Side-chain replacements in an antibody Fv against transcription elongation factor 1 homolog

The target was transcription elongation factor 1 homolog, a small eukaryotic zinc-binding protein that travels with RNA polymerase II. The antibody site covered a stretch of beta sheet, adjoining cysteine-bearing loops and one side of a helix.

Target sequence: MGKRKSRAKPPPKKRMDKLDTVFSCPFCNHGSSVECRIDMKNLIGEATCRICQETFSTTITALSEPIDIYSEWIDECEKVNNLDDDAA

Starting Fv: VH: QVQLVQSGAEVKKPGASVKVSCKAFGYTFTDHPIHWVRQAPGQGLEWVGWIVPEYDITRYAQKFQGRVTMTRDTSISTAYMELSRLRSDDTAVYYCARLVGIGRPRFDSWGQGTMVTVSS VL: DIQMTQSPSSVSASVGDRVTIACQASQYIFTKLNWYQQRPGKAPQLLIYAASTLHSGVPSRFSGSGSGTDFTLTINSLQPEDFATYYCQQYQLSPWTFGGGTKLEIK

Predicted starting complex, target first:
């Protein structure tokens, strides 16, 4: 028998299929639209916007957190923008 | 059965504008982004931009910034792409495409294409 | 931008042949790659998504494989209706980009 949680109000929501999607999408700027998923079996993290469906995957470690995946996505977007004038 | 039906071919002079329509059938129009992709004669596919109809959010390829406007009318399930200050190298077939598959996005339905010819 | 390089640019083959088309990404894209078929004068049509998943209604003679930077589309037992141009497309990082295409001609 697992520990039974009280029906009383304020327990934090149990973990849902959303991982605290407080992140804004770097492409559509919609708040709370980015969901980060962590696959510890394959060591892959993935950020996906539910609005415009832009997405990004990266390799992770056992210590990686959703914010780390999101931050790497932002960094990669900045690299691409800085290379818009690339010499090929 | 999902279908995207585009407006007919256009012939324009340099400097003019063109507005292409894309009417959606068989699904909830506001549930999916619409992308615009063009193809010059004998060439490959070139992304122009997208619109998210639910929120009227758009993003354009850098080369089209300032010349392209994407809009929609949700009451008739129709997306639009307007390209201004046309040049001969804008001659292409313009496609609209529906994006599906959160996490594994893909264009599962395409309009038939609209030929836009820009000639003096 | 992630560049997608397809090879060969064109290929001729006979009905019944096995044909393999390659697509290479300029950086690691995991399995975030789609394949489209474009018959002459027609819009592109989705064949394969997520590198290896066959789209509904696509004949089983089509298959996709690969991960990372190197991907292949294979057509087993080529049919006359497979005469078309094939495009790969990545979605790992915006802007999403297409390969230059591979034109398949049936002898």
């Amino acid at each position: 028998m697992g520990k039974r949680k009280s029906r009383a109000k304020p327990p934090p929501k149990k973990r849902m299929d959303k991982l605290d999607t407080v992140f804004s999408c770097p492409f559509c700027n919609h708040g709370s639209s980015v969901e980060c998923r962590i696959d510890m079996k394959n060591l892959i993290g993935e950020a996906t916007c539910r609005i415009c469906q832009e997405t990004f995957s990266t390799t992770i470690t056992a210590l990686s957190e959703p914010i780390d995946i999101y931050s790497e996505w932002i960094d990669e977007c900045e690299k691409v923008n800085n290379l818009d004038d690339d010499a090929a | 059965q999902v279908q995207l039906v585009q407006s007919g071919a256009e012939v324009k002079k340099p400097g003019a504008s063109v507005k292409v329509s894309c009417k959606a059938f068989g699904y909830t129009f506001t549930d999916h982004p619409i992308h615009w992709v063009r193809q010059a004669p004998g060439q490959g596919l070139e992304w122009v931009g997208w619109i998210v109809p639910e929120y009227d959010i758009t993003r354009y390829a850098q080369k089209f910034q300032g010349r392209v406007t994407m809009t929609r009318d949700t009451s008739i399930s129709t997306a639009y792409m307007e390209l201004s200050r046309l040049r001969s190298d804008d001659t292409a077939v313009y496609y609209c495409a529906r994006l599906v598959g959160i996490g594994r996005p893909r264009f599962d339905s395409w309009g038939q294409g609209t030929m836009v010819t820009v000639s003096s | 931008d992630i560049q997608m390089t397809q090879s060969p640019s064109s290929v001729s083959a006979s009905v019944g042949d096995r044909v393999t088309i390659a697509c290479q990404a300029s950086q690691y894209i995991f399995t975030k790659l789609n394949w489209y078929q474009q018959r002459p004068g027609k819009a592109p049509q989705l064949l394969i998504y997520a590198a290896s998943t066959l789209h509904s209604g696509v004949p089983s003679r089509f298959s996709g494989s690969g991960s990372g930077t190197d991907f292949t589309l294979t057509i087993n037992s080529l049919q006359p209706e497979d005469f078309a141009t094939y495009y790969c497309q990545q979605y790992q990082l915006s802007p999403w980009t297409f390969g230059g295409g591979t034109k398949l001609e049936i002898k």

Every structure and outcome here was computed, and none was confirmed by experiment. Antibody residues are marked heavy or light and numbered sequentially along each chain, while target residues carry no chain label.

In the starting model, heavy W50, V52, Y55 and I57 covered the target loops around C28 and C52, and the light chain lay along the strand from E54 to T58. Each candidate carried one replacement and was compared with the parent sequence, meaning the best design up to that point.

Light K32Y was strongly disfavored by the calculation. The CDR-L1 lysine had formed a salt bridge with target E46 and hydrogen bonds to T55 and S57. The candidate could not be placed reliably on the target, plausibly because tyrosine lacked the charge that anchored this network.

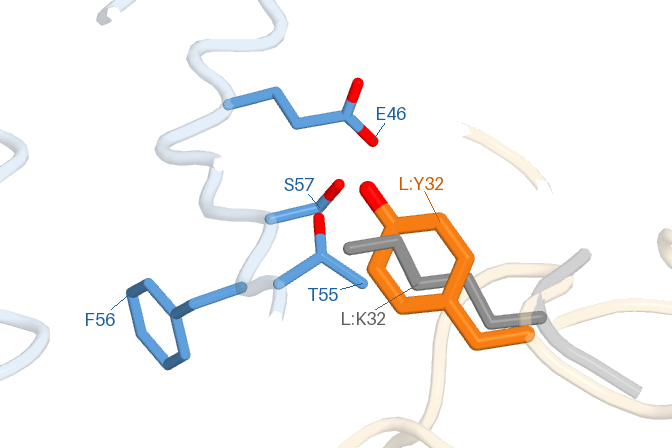
Light K32Y is laid onto the parent pose near target E46, T55, F56 and S57, with the old side chain gray, the new one orange and target residues blue. The close-ups each come from a single predicted structure, whose polar contacts are dashed; the discussion ignores those that don't recur across predictions.

Light F30V sharply reduced predicted binding. The phenylalanine, also in CDR-L1, had rested across target I44, S57 and T58. Valine was probably too short to span that surface, although the resulting complex was too uncertain to show it.

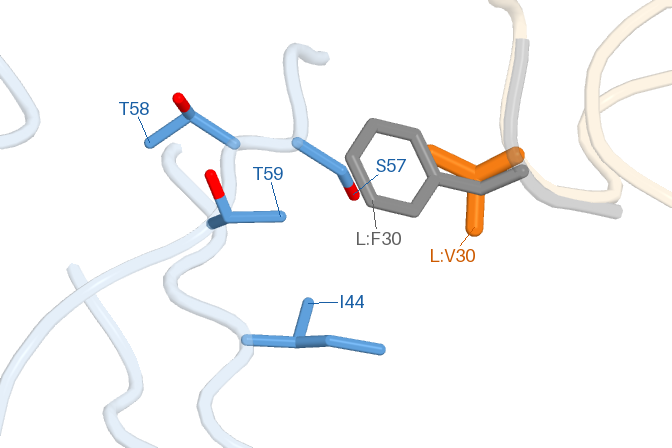
Light F30V is overlaid on the parent pose beside target I44, S57, T58 and T59.

With heavy V52Y, the Fv was far less likely to bind, by the model. This CDR-H2 valine had sat against target I51 and C52. No dependable arrangement emerged with tyrosine, whose ring may have been too large for the space.

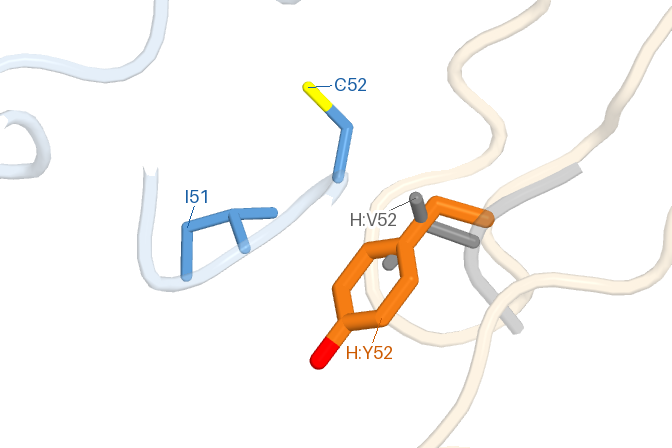
Heavy V52Y is shown with target I51 and C52.

The predicted effect of light K32A was strongly negative. Alanine could not replace the lysine's bonds to target E46, T55 and S57, and the docking was again uncertain. Since a small residue and a large one both fared badly, the lost polar chemistry was a likelier cause than crowding.

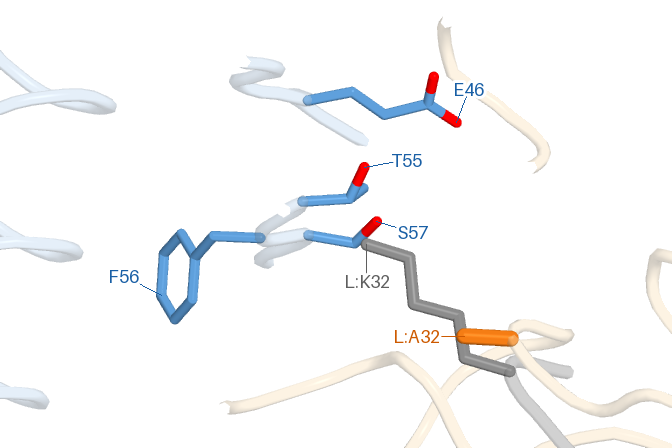
Light K32A appears beside target E46, T55, F56 and S57.

Heavy H32Q improved predicted binding. The CDR-H1 histidine had only grazed target Q53, whereas glutamine hydrogen-bonded to it, perhaps because its flexible amide could reach a better angle. Heavy R59 also gained a salt bridge to target E54. This candidate became the parent sequence.

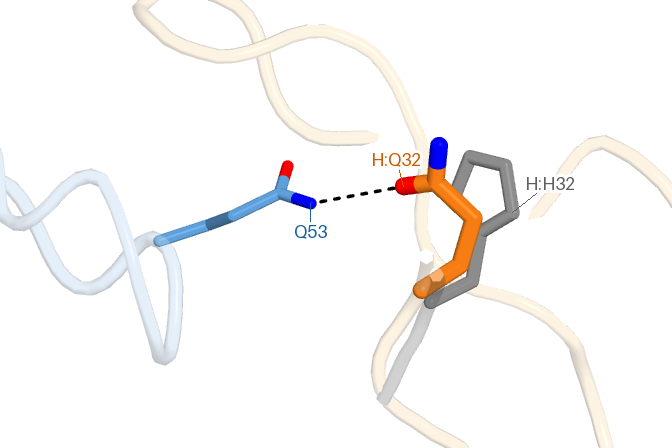
Heavy H32Q is drawn with target Q53.

Light S94G was favored by the calculation and was carried forward. The CDR-L3 serine had touched target F27 and hydrogen-bonded to E54, while glycine hardly reached either. However, heavy R59 traded its E54 salt bridge for hydrogen bonds to the backbone of target P26 and F27, and light W96 settled against Q53. Removing the side chain seemed to let its neighbors fit better.

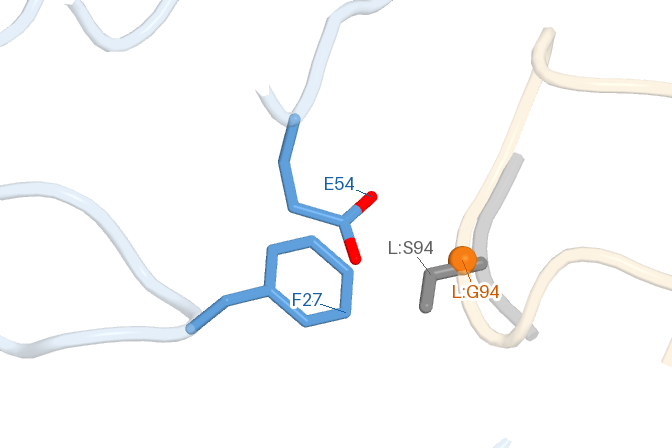
Light S94G is shown next to target F27 and E54.

Heavy G103Q was predicted to diminish binding greatly. The CDR-H3 glycine had only brushed target E46 and T48, and the candidate gave no trustworthy complex. Such faint contacts did not explain the loss, though the loop may have needed glycine's small size or backbone freedom.

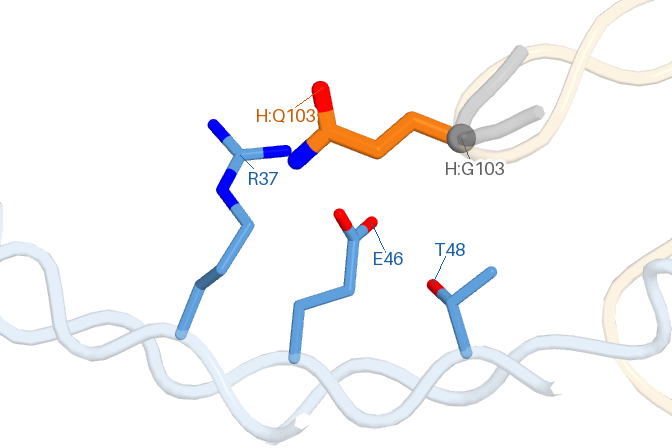
Heavy G103Q is superimposed on the parent pose near target R37, E46 and T48.

Heavy I102D had a positive predicted effect and joined the parent sequence. The CDR-H3 isoleucine had leaned on target Q53 and hydrogen-bonded to it through its own backbone, but aspartate scarcely met it. Heavy Q32 also lost its bond to Q53, and light L93 left target F56. The contacts therefore did not account for the gain. An acidic group might have suited the nearby target R50, but no salt bridge was seen.

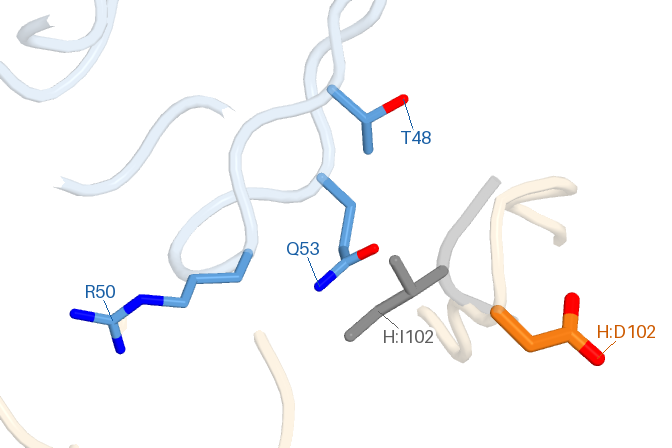
Heavy I102D appears with target T48, R50 and Q53.

Predicted binding fell steeply with light Q92M. The CDR-L3 glutamine had lain against target S57 and hydrogen-bonded to its backbone. Methionine touched F56 and S57 but lost that bond, while heavy R59 released the P26 backbone and light L93 came away from target V80. The added nonpolar contact apparently did not make up for these losses.

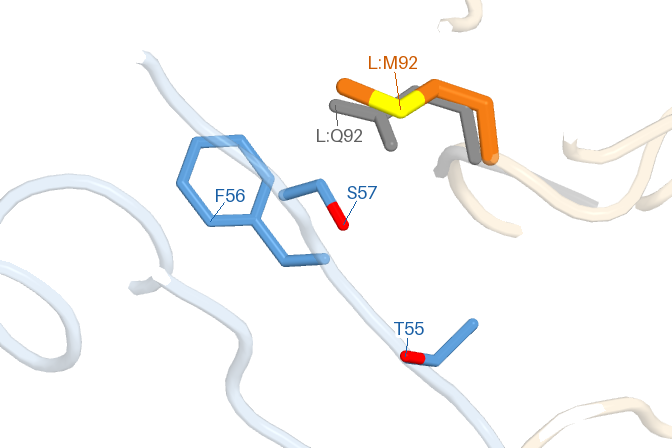
Light Q92M is drawn alongside target T55, F56 and S57.

Light Y91A was disfavored by the calculation. The CDR-L3 tyrosine had covered target T55, which alanine hardly reached. Heavy P33 gained contact with Q53, but light K32 no longer packed against S57, and the hydrogen bonds from light W96 to E54 and heavy R59 to P26 disappeared. The ring probably helped to position its neighbors.

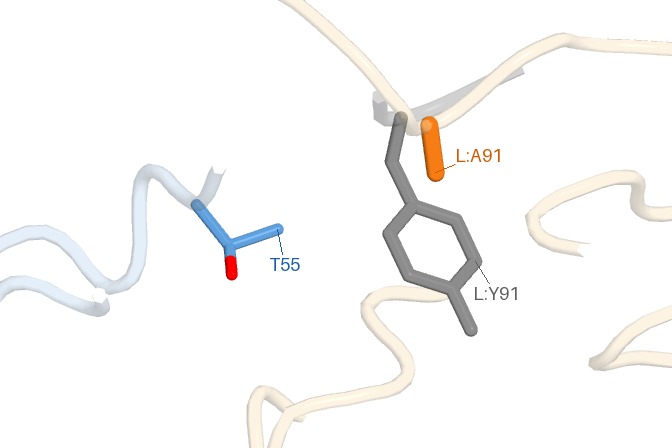
Light Y91A is shown with target T55.

Light K32Y, now made in the updated parent sequence, greatly reduced predicted binding. This time the model could be read: tyrosine kept packing and hydrogen bonding at target S57 but lost E46 and T55. That supported the idea that the lysine's charge and wider polar network mattered.

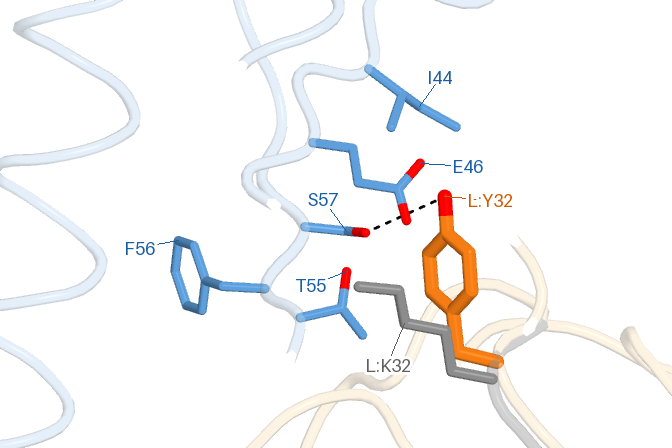
Light K32Y appears among target I44, E46, T55, F56 and S57.

Heavy W50P left the Fv less likely to bind, by the model. The CDR-H2 tryptophan had spanned target F27, C28 and C52 and donated a hydrogen bond to E54. Proline, with neither a broad ring nor a donor, made no lasting contact, and heavy P33 also slipped off C52.

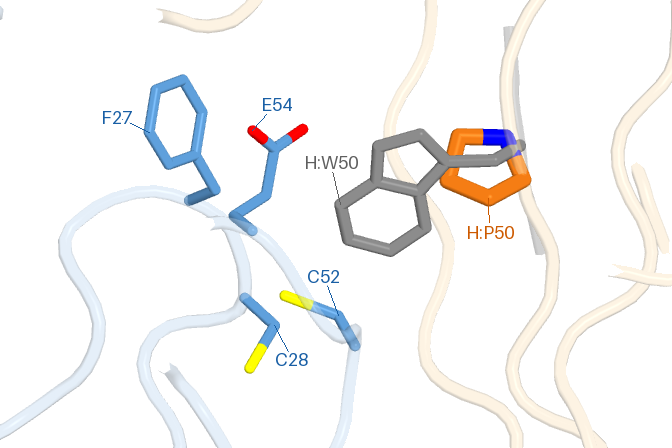
Heavy W50P is drawn with target F27, C28, C52 and E54.

For light Q92Y, the predicted effect was strongly negative. Tyrosine kept the hydrogen bond to the target S57 backbone and added contact with F56. New hydrogen bonds even linked light D1, Q27 and G94 to target D84, E76 and E54, respectively, so the contacts explained the outcome poorly. As with methionine, heavy R59 lost its bond to P26, hinting that both replacements shifted the fit of the Fv.

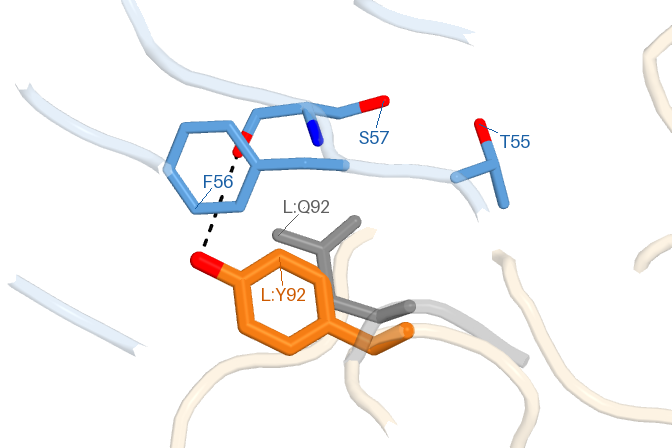
Light Q92Y is shown beside target T55, F56 and S57.

Heavy P105K was heavily disfavored by the calculation. In the parent sequence, this CDR-H3 proline had only skimmed target Q53 and T55. Lysine packed against Q53 and hydrogen-bonded to it, and heavy P33 reached it too, but light Y91 lost T55 and heavy R59 lost P26. Proline's value may have lain in shaping the loop.

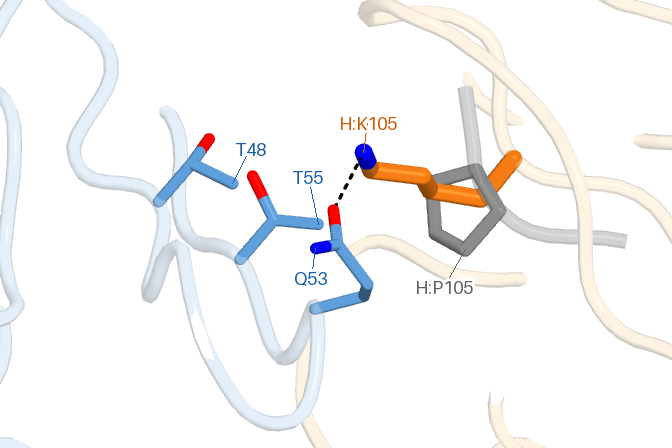
Heavy P105K appears with target T48, Q53 and T55.

Light G94S, a return to the starting residue, was predicted to diminish binding. Serine recovered its contact with target F27 and its hydrogen bond to E54, and light L93 regained F56. Heavy R59, however, let go of the P26 and F27 backbone, strengthening the inference that glycine helped by accommodating that arginine.

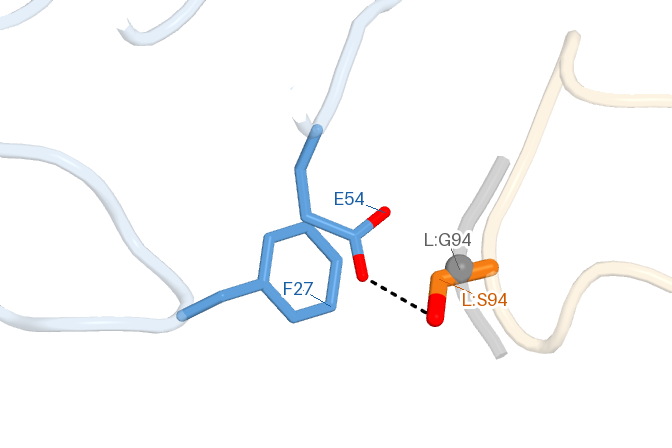
Light G94S is drawn near target F27 and E54.

Heavy V52I left predicted binding essentially unchanged, and the parent sequence was retained. Isoleucine met target I51 and C52 as valine had, although heavy P33 lost contact with C52. The position seemed to have room for a slightly larger aliphatic group, but not for the tyrosine tried earlier.

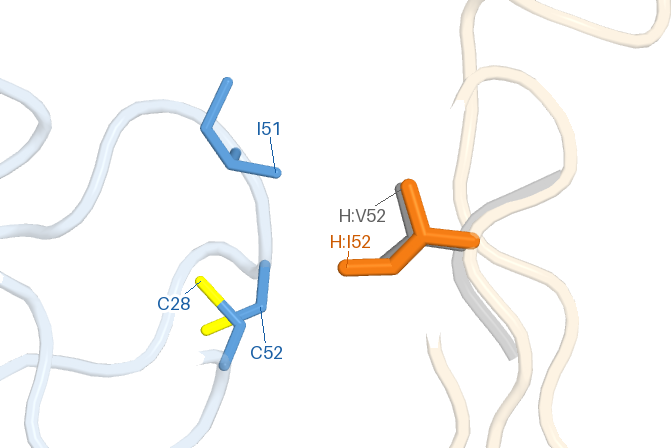
Heavy V52I is shown with target C28, I51 and C52.

The best design combined heavy H32Q, heavy I102D and light S94G. Its predicted binding was greatly improved over the start, and its interface was modelled with confidence.

Final Fv: VH: QVQLVQSGAEVKKPGASVKVSCKAFGYTFTDQPIHWVRQAPGQGLEWVGWIVPEYDITRYAQKFQGRVTMTRDTSISTAYMELSRLRSDDTAVYYCARLVGDGRPRFDSWGQGTMVTVSS VL: DIQMTQSPSSVSASVGDRVTIACQASQYIFTKLNWYQQRPGKAPQLLIYAASTLHSGVPSRFSGSGSGTDFTLTINSLQPEDFATYYCQQYQLGPWTFGGGTKLEIK

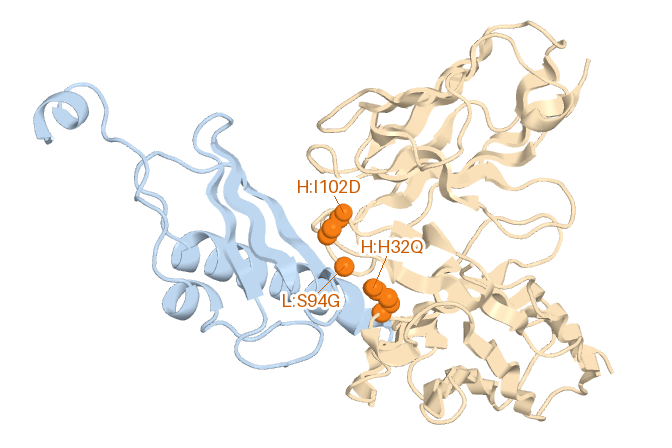
The whole final complex is shown with the target pale blue, the Fv pale orange and the replacements heavy H32Q, heavy I102D and light S94G as orange spheres.

Along the target's strands, the predictions favored a lysine at light 32 to engage E46, T55 and S57, aromatic rings at light 30 and 91, and glutamine at light 92 against the S57 backbone. Over the cysteine loops, they favored tryptophan at heavy 50 and a compact aliphatic residue, valine or isoleucine, at heavy 52. Heavy Y55, I57, R59 and L99 and light L93 and W96 also lined the interface but were never replaced.

Around these contacts, the calculation preferred glutamine at heavy 32, aspartate at heavy 102 and glycine at light 94, the last apparently letting heavy R59 reach the target backbone. It argued against removing the charge at light 32, shrinking the tested aromatics, putting a bulky ring at heavy 52, or exchanging heavy G103 and P105 for long side chains. Extra local contacts were no guarantee of better predicted binding, particularly when heavy R59 lost its hold on target P26.